Antibody variants against Hfq

The target is the RNA-binding protein Hfq from an Alphaproteobacteria bacterium, whose residues appear without a prefix: MKDSFQIHDAFLNACRKEKQQVTVFLVNGVKLQGVVSAFDGFAVLLRRSAQTQLVYKHSIATIVPAGSVDIFGKNTEDSAMSYEGDLQIA

The starting antibody Fv, numbered sequentially along its heavy (H:) and light (L:) chains, is: VH: EVQLVQSGRGLVRPGGSLRLSCAASGFTFSDYDMSWVRQGPGMGLEWVSTILAGNSLTYYVDSVKGRFTISRDNSKDTLFLHMTSLRAEDTAVYYCAKTKTTFDGQDYIDSWGQGTLVTVSS VL: DIVMTQSPSTLSASVGDRVTITCRASQSISNYLAWYQQKPGKAPKLLMYKASTLHTGVPSRFSGSGSGTEFTLTISSLQTDDFATYYCQKAMGVELTFGPGTKVEIK

Predicted starting complex, target first:
């Protein structure tokens, strides 16, 4: 049994799992581009090439992936990306 | 070598339409945001529109919203600006621009086309 | 909407002069600023980004400074090649707002 479904976690995990290029719009107007490599309750780790930056969730207005993401079909998603393994890794 | 080669000049009456094109080479076109910037006679530079890489979201200066459409064909490395309901104040040189977004979010133009003169006159 | 302004609008100077151009943003844009040079009849060209990082091939007599709302472009010893119009540009976000320009003319 899962405690609760959280759309932001499911969305971020779909982006990470599919290695989607994302555009991240910050509340101050800055636009970032990269791949979600990890995330937790407070932050998202963006990577582009050898560069990595930590982006705090409270600074994020919108995240737009390059392609479609499927957050409601998690039963058909890769079973290697189970819940217990995908929220604690950097 | 990055090159942005733009279509030739246009002369059109008010209310008319025109489509500008810009052929890109020397870089992976689909990886970059692309923009149009215009300059009226004796005037400064004005950002007109940007189309993002990847998701192809589009953005416009308020004065052209609903009249101009930016688009790209990544299979032909070509940027377009479709202009309709043209007005005298749209008379300008239109520059095709390769937009760079650095990892920390700097957005600037590192390469410019030669410019296309658009004249809107009765 | 963030408004960009420049001063002066026109500047007369002689070869060898130190020239300073100011750009101001109506709200803080941190160091998210680019500078361009444009000569008559030509497309603009990038001089610098991140307020002070010179683009490849730009002579070292050009320098930039500032953060927040006020930025300067300095030419330490003006050359004949430097008579042009200079534009700042807000490098924050998708909207590439330009300043109105500063024309540097021969005195």
């Amino acid at each position: 049994m899962k405690d609760s479904f959280q759309i932001h976690d499911a969305f971020l995990n779909a982006c990470r799992k599919e290695k989607q290029q994302v555009t991240v719009f910050l509340v101050n107007g800055v636009k970032l581009q990269g791949v979600v490599s990890a995330f937790d309750g407070f932050a998202v780790l963006l990577r582009r090439s050898a560069q990595t930056q930590l982006v705090y969730k409270h600074s994020i207005a919108t995240i737009v992936p390059a392609g479609s993401v499927d957050i409601f079909g998690k039963n058909t998603e890769d079973s290697a990306m189970s819940y217990e393994g995908d929220l604690q890794i950097a | 070598e990055v090159q942005l080669v733009q279509s030739g000049r246009g002369l059109v009456r008010p209310g008319g339409s025109l489509r500008l094109s810009c052929a890109a080479s020397g870089f992976t076109f689909s990886d970059y945001d692309m923009s149009w910037v215009r300059q009226g006679p004796g005037m400064g530079l004005e950002w007109v529109s940007t189309i993002l890489a990847g998701n192809s979201l589009t953005y416009y200066v308020d004065s052209v919203k609903g009249r101009f459409t930016i688009s790209r064909d990544n299979s032909k490395d070509t940027l377009f600006l479709h202009m309709t309901s043209l007005r005298a104040e749209d008379t300008a040189v239109y520059y095709c621009a390769k937009t760079k977004t650095t990892f920390d979010g700097q957005d600037y133009i590192d390469s410019w086309g030669q410019g296309t003169l658009v004249t809107v006159s009765s | 909407d963030i408004v960009m302004t420049q001063s002066p609008s026109t500047l007369s100077a002689s070869v060898g002069d130190r020239v300073t151009i100011t750009c101001r943003a109506s709200q803080s844009i941190s160091n998210y600023l680019a500078w361009y040079q444009q000569k008559p009849g030509k497309a603009p060209k990038l001089l610098m980004y991140k307020a002070s990082t010179l683009h490849t091939g730009v002579p070292s007599r050009f320098s930039g400074s500032g953060s927040g709302t006020e930025f300067t472009l300095t030419i330490s010893s003006l050359q004949t090649d430097d008579f042009a119009t200079y534009y700042c540009q807000k490098a924050m976000g998708v909207e590439l707002t330009f300043g109105p320009g500063t024309k540097v003319e021969i005195k």

All structures and binding effects described here are predicted by computation, and none has been measured.

Step 1. With H:L57I/H:Y59K/L:G93D, the modelled interface deteriorates sharply, and the starting design remains the reference. In that design's CDR-H2, H:L57 rests against V64 and H:Y59 grazes F25, while L:G93 in CDR-L3 makes a backbone-to-backbone hydrogen bond with G29. A side chain added at that glycine may crowd the close approach, but the variant has no reliable pose in which to check.

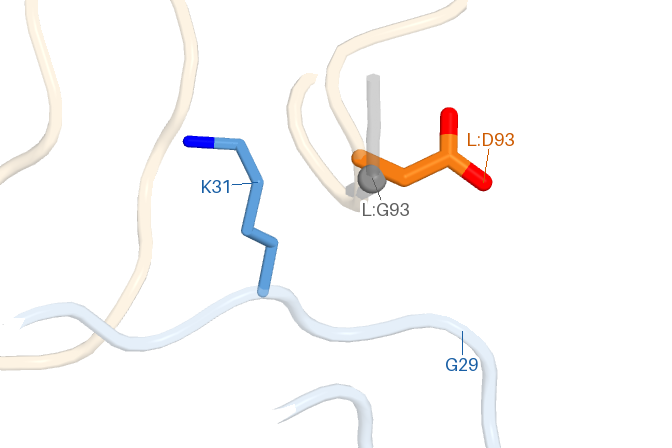
L:G93D laid onto the reference pose beside G29 and K31, with old side chains gray, new ones orange and target residues blue. In every panel, a dashed line is a polar contact in that particular model; a bond that most other predictions lack is treated as absent in the text.

Step 2. Next comes H:K100E/L:Y32R, and the modelled interface improves. H:K100 in CDR-H3 has no steady partner, whereas glutamate there forms a salt bridge with R48. In CDR-L1, arginine lies against V30 as tyrosine did. Elsewhere, H:L52 moves from K31 to T23 and F25, and H:D107 adds packing against K31. The new charge pair is a plausible cause, though the replacements are not tested apart. Both are carried forward in the new reference.

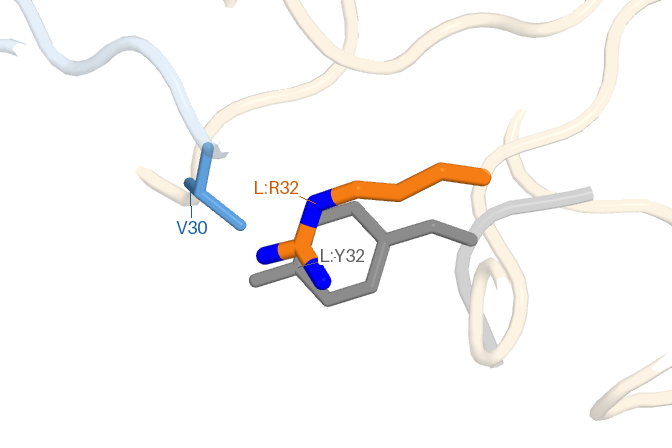
L:Y32R beside V30.

Step 3. H:T102S/L:M92L makes the modelled interface deteriorate severely, and the reference stands. H:T102 in CDR-H3 only brushes R48, while L:M92 in CDR-L3 leans on V30. Branched leucine may fit there less easily than flexible methionine, but the variant's placement is too uncertain to show it.

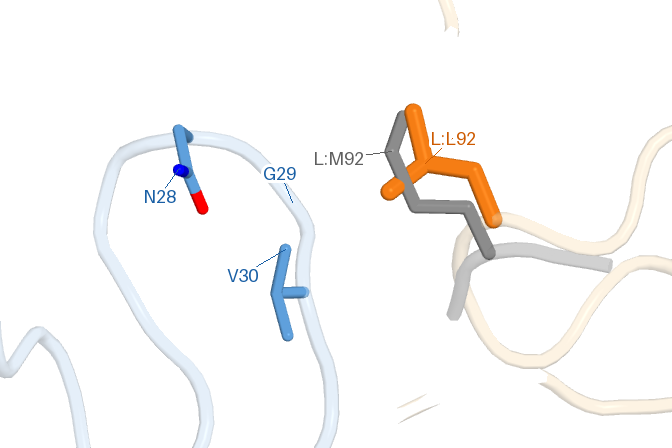
L:M92L with N28, G29 and V30.

Step 4. The modelled interface deteriorates greatly with H:D104L/L:R32G, so neither is kept. H:D104 in CDR-H3 makes only glancing contact with the target's L32, and L:R32 covers V30. No dependable pose emerges. Tyrosine and arginine both offer V30 a sizeable surface, so glycine probably leaves a gap, although the added leucine may also contribute.

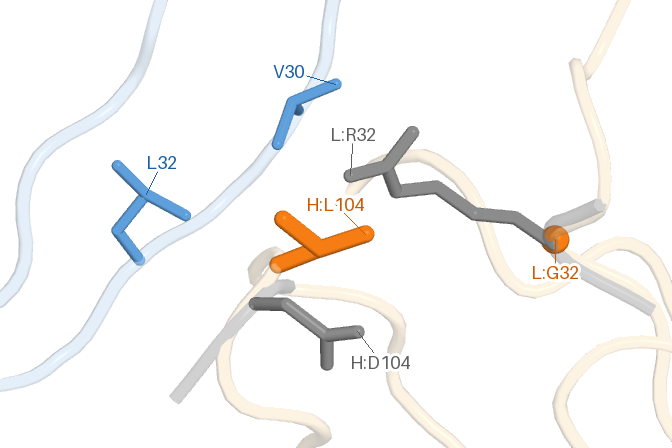
H:D104L/L:R32G laid onto the reference pose, with the target's V30 and L32.

Step 5. With H:T102S/H:Q106H/L:M92K, the modelled interface improves, and this becomes the reference. L:K92 keeps methionine's contact with V30, extends along G29 and hydrogen-bonds to the backbone of N28. Lysine seems suited to this spot, with a slender stem for packing and an amino tip to donate a hydrogen bond.

In CDR-H3, H:S102 still just brushes R48, and neither glutamine nor histidine at H:106 has a steady partner. Elsewhere, H:D31 gains a backbone hydrogen bond to Q21, and H:D107 loses its extra packing against K31. The credit belongs to the set, but serine's presence here casts suspicion on the leucine in step 3.

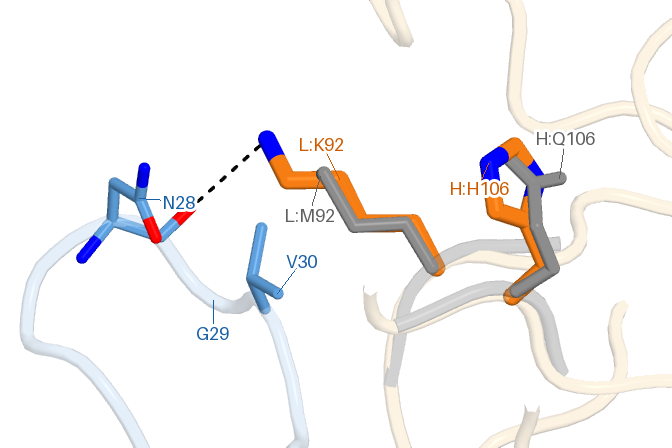
L:M92K and H:Q106H, with N28, G29 and V30.

Step 6. H:Y59E/H:T101S/H:G105P follows, and the modelled interface deteriorates markedly, leaving the reference in place. H:Y59 by now lies against F25. In CDR-H3, H:T101 hydrogen-bonds to K31, nestles against the target's L32 and Q33, and makes a backbone hydrogen bond to R48, while H:G105 skims V30 through L32. The variant cannot be placed with confidence. Losing an aromatic ring, losing a methyl group or stiffening the loop could each be responsible.

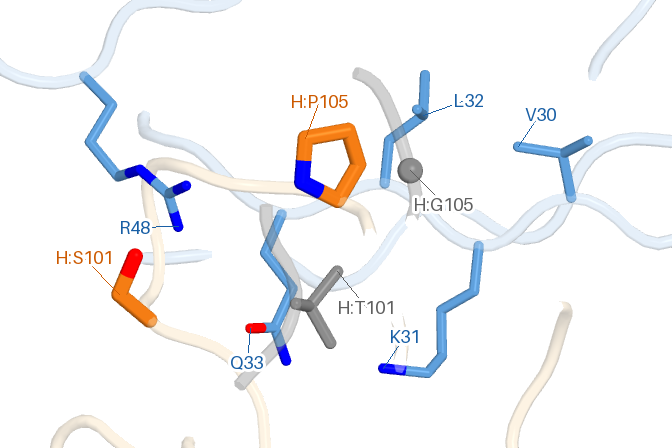
H:T101S/H:G105P laid onto the reference pose, with the target's V30, K31, L32, Q33 and R48.

Step 7. For H:F103L/L:V94E, the modelled interface deteriorates steeply, and both are dropped. H:F103 in CDR-H3 fits among L46, R47, R48, Q51, T52 and Q53 on the target's strands, with a backbone hydrogen bond to Q53. L:V94 in CDR-L3 sits against K31. Glutamate might seem a natural partner for that lysine, but H:D33 and H:D107 already pair with it, so more negative charge may be unwelcome. Without a trustworthy pose, the two effects cannot be separated.

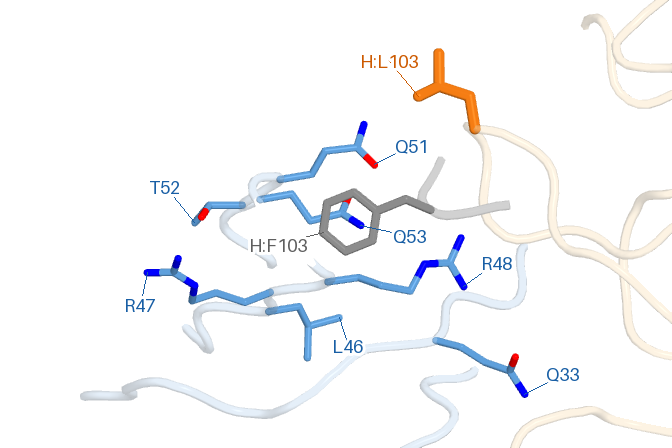
H:F103L laid onto the reference pose, with the target's Q33, L46 to R48 and Q51 to Q53.

Step 8. H:D33H/H:S56G/H:L57F causes a large deterioration in the modelled interface, and the reference holds. H:D33 in CDR-H1 forms a salt bridge with K31 and a hydrogen bond to Q33, and histidine lacks its negative charge. In CDR-H2, H:S56 lightly touches V64 through A66, and H:L57 rests on V64. The lost charge is a likely factor, but no clear pose supports that reading.

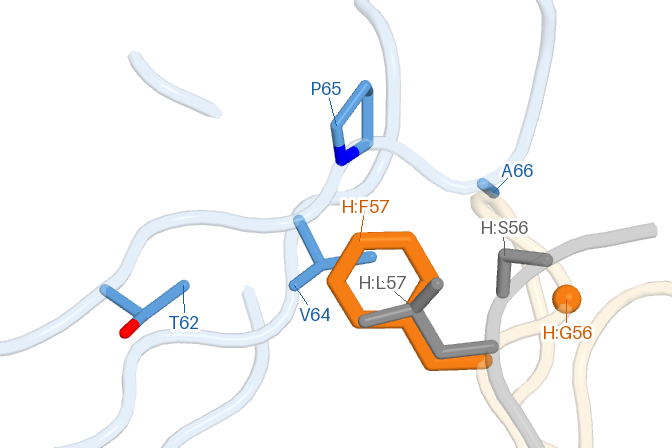
H:L57F/H:S56G laid onto the reference pose, with T62, V64, P65 and A66.

Step 9. Under H:L52F/H:F103W/L:V94I, the modelled interface deteriorates badly, and nothing is carried forward. Each replacement enlarges a side chain already in contact: H:L52 in CDR-H2 against T23, F25 and V64, H:F103 among the strands, and L:V94 against K31. The variant finds no convincing position, perhaps because these sites have little spare room.

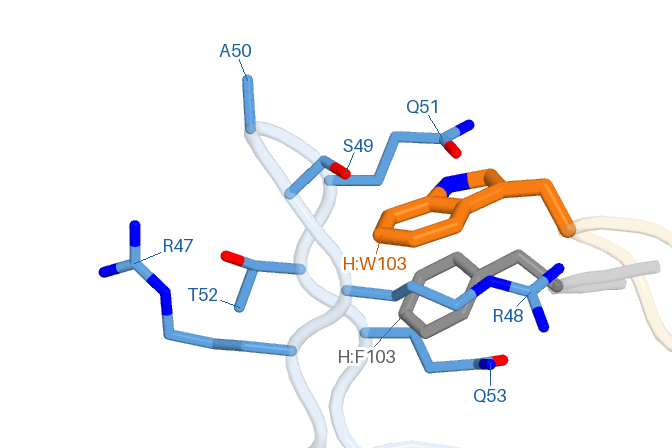
H:F103W laid onto the reference pose, with R47 through Q53.

Step 10. With H:D33S/H:F103L, the modelled interface again deteriorates sharply, and the reference is unchanged. Here the new contacts are visible. H:S33 hardly reaches K31 and Q33, so the salt bridge and hydrogen bond are gone. H:L103 keeps most of phenylalanine's neighbours and the backbone bond to Q53, losing the packing against that residue. The larger loss of contacts is at H:33, which suggests that its carboxylate matters, though leucine may share the cost.

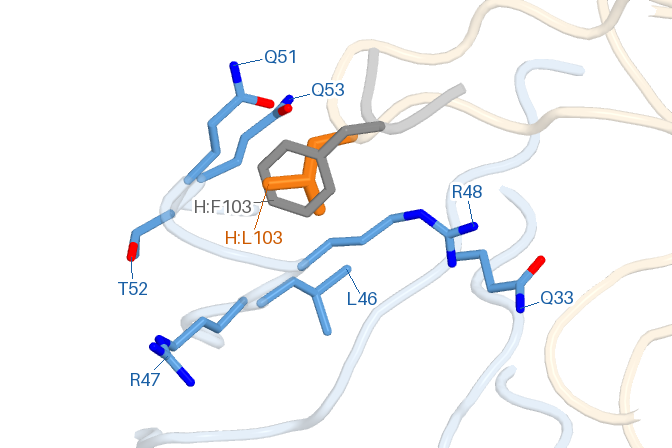
H:F103L with the target's Q33, L46 to R48 and Q51 to Q53.

Step 11. The modelled interface deteriorates heavily with H:S56G/H:T101S/L:K92Q, which is set aside without a credible pose. Glycine removes the side chain near V64 through A66. Serine keeps the hydroxyl of H:T101 but lacks the methyl that may help it fit beside the target's L32 and Q33. Glutamine, uncharged and shorter than L:K92, may not reach the N28 backbone.

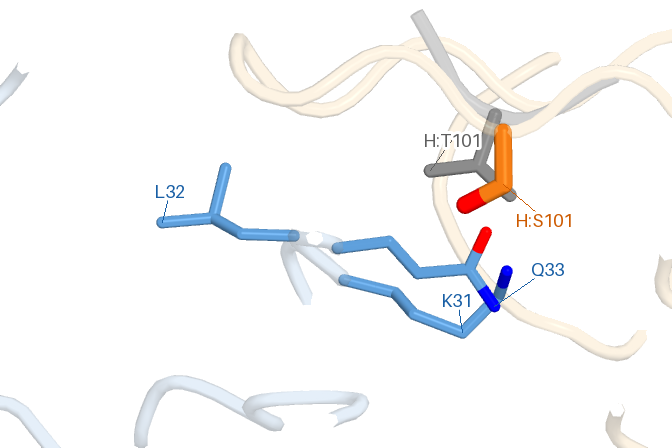
H:T101S laid onto the reference pose, with the target's K31, L32 and Q33.

Step 12. H:L52Q/H:L57F/H:Y59N alters CDR-H2 alone, and the modelled interface deteriorates greatly, so the reference stays. Together, the original side chains cover T23, F25 and V64. Polar amides are probably poor partners for this largely nonpolar patch, and phenylalanine changes the shape facing V64. The variant's own contacts cannot be established.

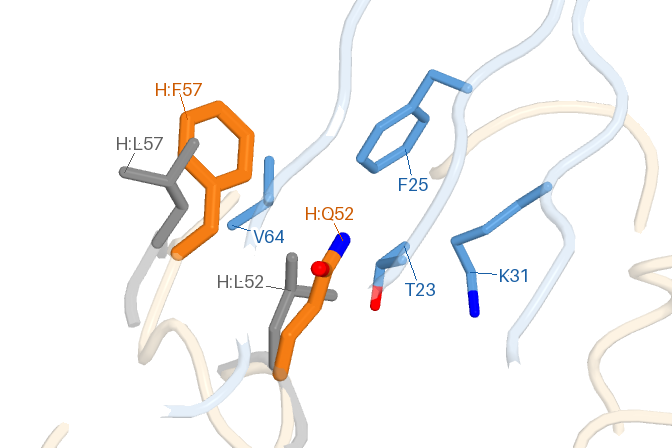
H:L52Q/H:L57F laid onto the reference pose, with T23, F25, K31 and V64.

Step 13. After H:L57W/H:D107W, the modelled interface deteriorates severely, and neither tryptophan is retained. One replaces the leucine against V64, and the other removes a CDR-H3 salt bridge to K31. Added bulk and lost charge could both explain why no pose is well supported.

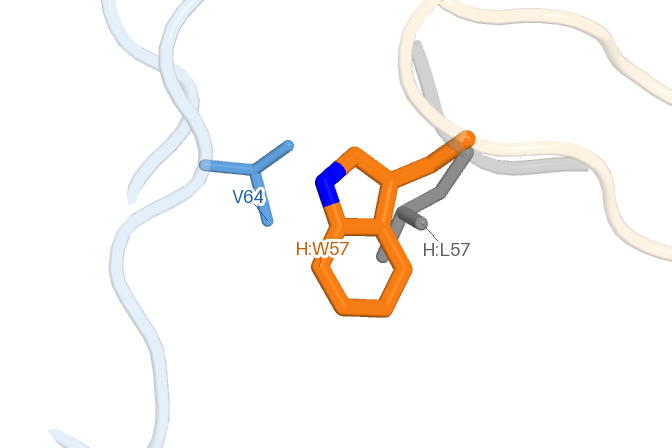
H:L57W laid onto the reference pose beside V64.

Step 14. H:D33G/L:V94I brings a large deterioration of the modelled interface, and the reference is kept. Glycine has no side chain to bond with K31 or Q33, and isoleucine enlarges the valine next to K31. The pose is uncertain, but the result agrees with the histidine and serine variants in suggesting a need for aspartate's charge at H:33.

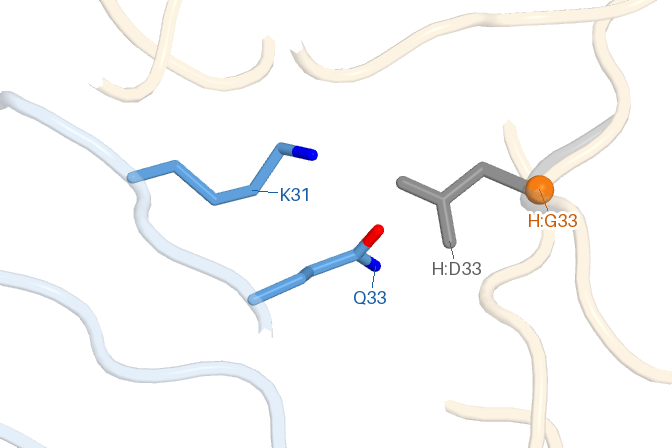
H:D33G laid onto the reference pose, with K31 and Q33.

Step 15. With H:N55G/H:F103Y, the modelled interface deteriorates, though less drastically, and the reference remains. H:N55 in CDR-H2 makes a backbone-to-backbone hydrogen bond with A66, which disappears with glycine, perhaps because the loop loosens. H:Y103 retains the backbone bond to Q53 but packs only against Q51. Its extra hydroxyl may keep the ring from settling where phenylalanine does. Either loss could account for the result.

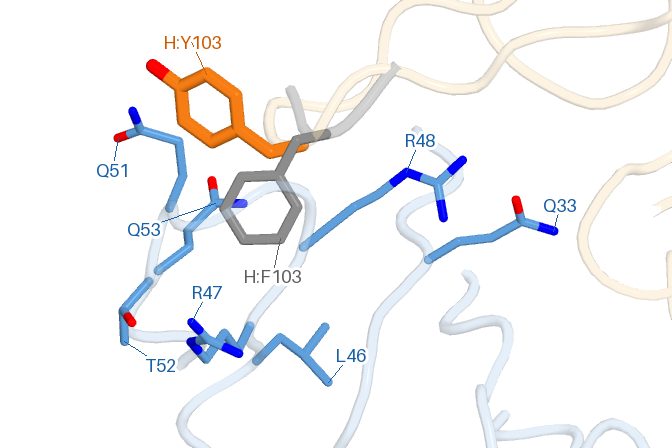
H:F103Y with the target's Q33, L46 to R48 and Q51 to Q53.

Step 16. The modelled interface deteriorates sharply for H:S102V/H:D104Y/H:D107E, and all are discarded. H:S102 and H:D104 only graze R48 and the target's L32, respectively, while H:D107 pairs with K31. Glutamate preserves that charge but lengthens its reach. The bulkier residues might reshape CDR-H3, but with no secure pose, the contacts leave the result unexplained.

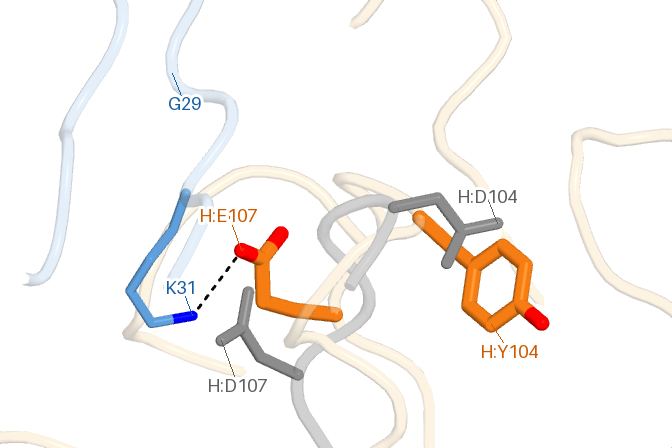
H:D104Y/H:D107E with G29 and K31.

Step 17. With H:L52Q/H:T101L/H:F103T, the modelled interface deteriorates greatly, and the reference stands. Glutamine brings a polar group to T23, F25 and V64, leucine lacks the hydroxyl that H:T101 offers K31, and threonine is far smaller than the ring of H:F103. These changes plausibly weaken several anchors at once, and the variant has no reliable placement.

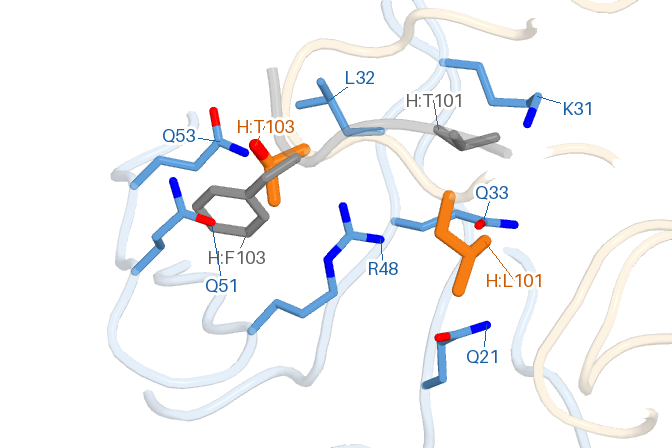
H:F103T/H:T101L laid onto the reference pose, with the target's Q21, K31, L32, Q33, R48, Q51 and Q53.

The best design is the one from step 5, carrying H:K100E/H:T102S/H:Q106H/L:Y32R/L:M92K. Its modelled interface is confidently predicted and greatly improved over the start.

Its sequence is: VH: EVQLVQSGRGLVRPGGSLRLSCAASGFTFSDYDMSWVRQGPGMGLEWVSTILAGNSLTYYVDSVKGRFTISRDNSKDTLFLHMTSLRAEDTAVYYCAKTETSFDGHDYIDSWGQGTLVTVSS VL: DIVMTQSPSTLSASVGDRVTITCRASQSISNRLAWYQQKPGKAPKLLMYKASTLHTGVPSRFSGSGSGTEFTLTISSLQTDDFATYYCQKAKGVELTFGPGTKVEIK

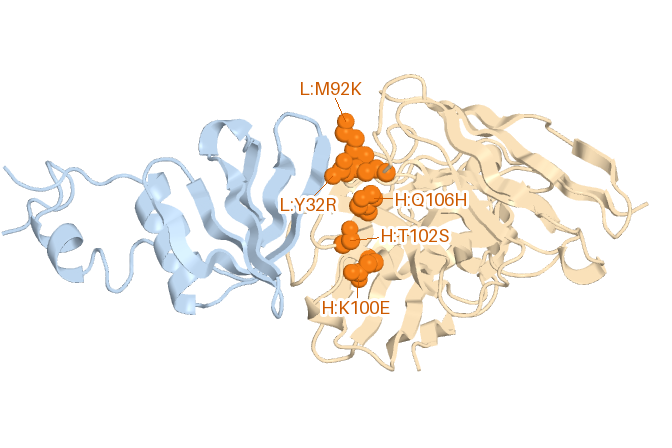
The whole final complex, with the target pale blue, the binder pale orange and side chains that differ from the start as orange spheres.

What does Hfq want from a binder? The predictions favor acidic partners for its basic residues: H:D33 and H:D107 for K31, and H:E100 for R48. They favor threonine at H:101, which combines hydrogen bonding with packing, and phenylalanine at H:103, fitted against L46 to R48 and Q51 to Q53. The patch of T23, F25 and V64 appears to suit H:L52, H:L57 and H:Y59, with H:N55 holding the backbone of A66. On the light chain, the favored arrangement is L:R32 against V30, a long hydrogen-bond donor, L:K92, reaching N28, and compact L:V94 beside K31.

The predictions argue against removing the acids around K31, putting polar residues on the nonpolar patch, enlarging side chains that already fit, or swapping out H:F103, even for a close relative. Because every step combines replacements, these preferences are inferences from groups of changes, and whether any of the designs really binds is unknown.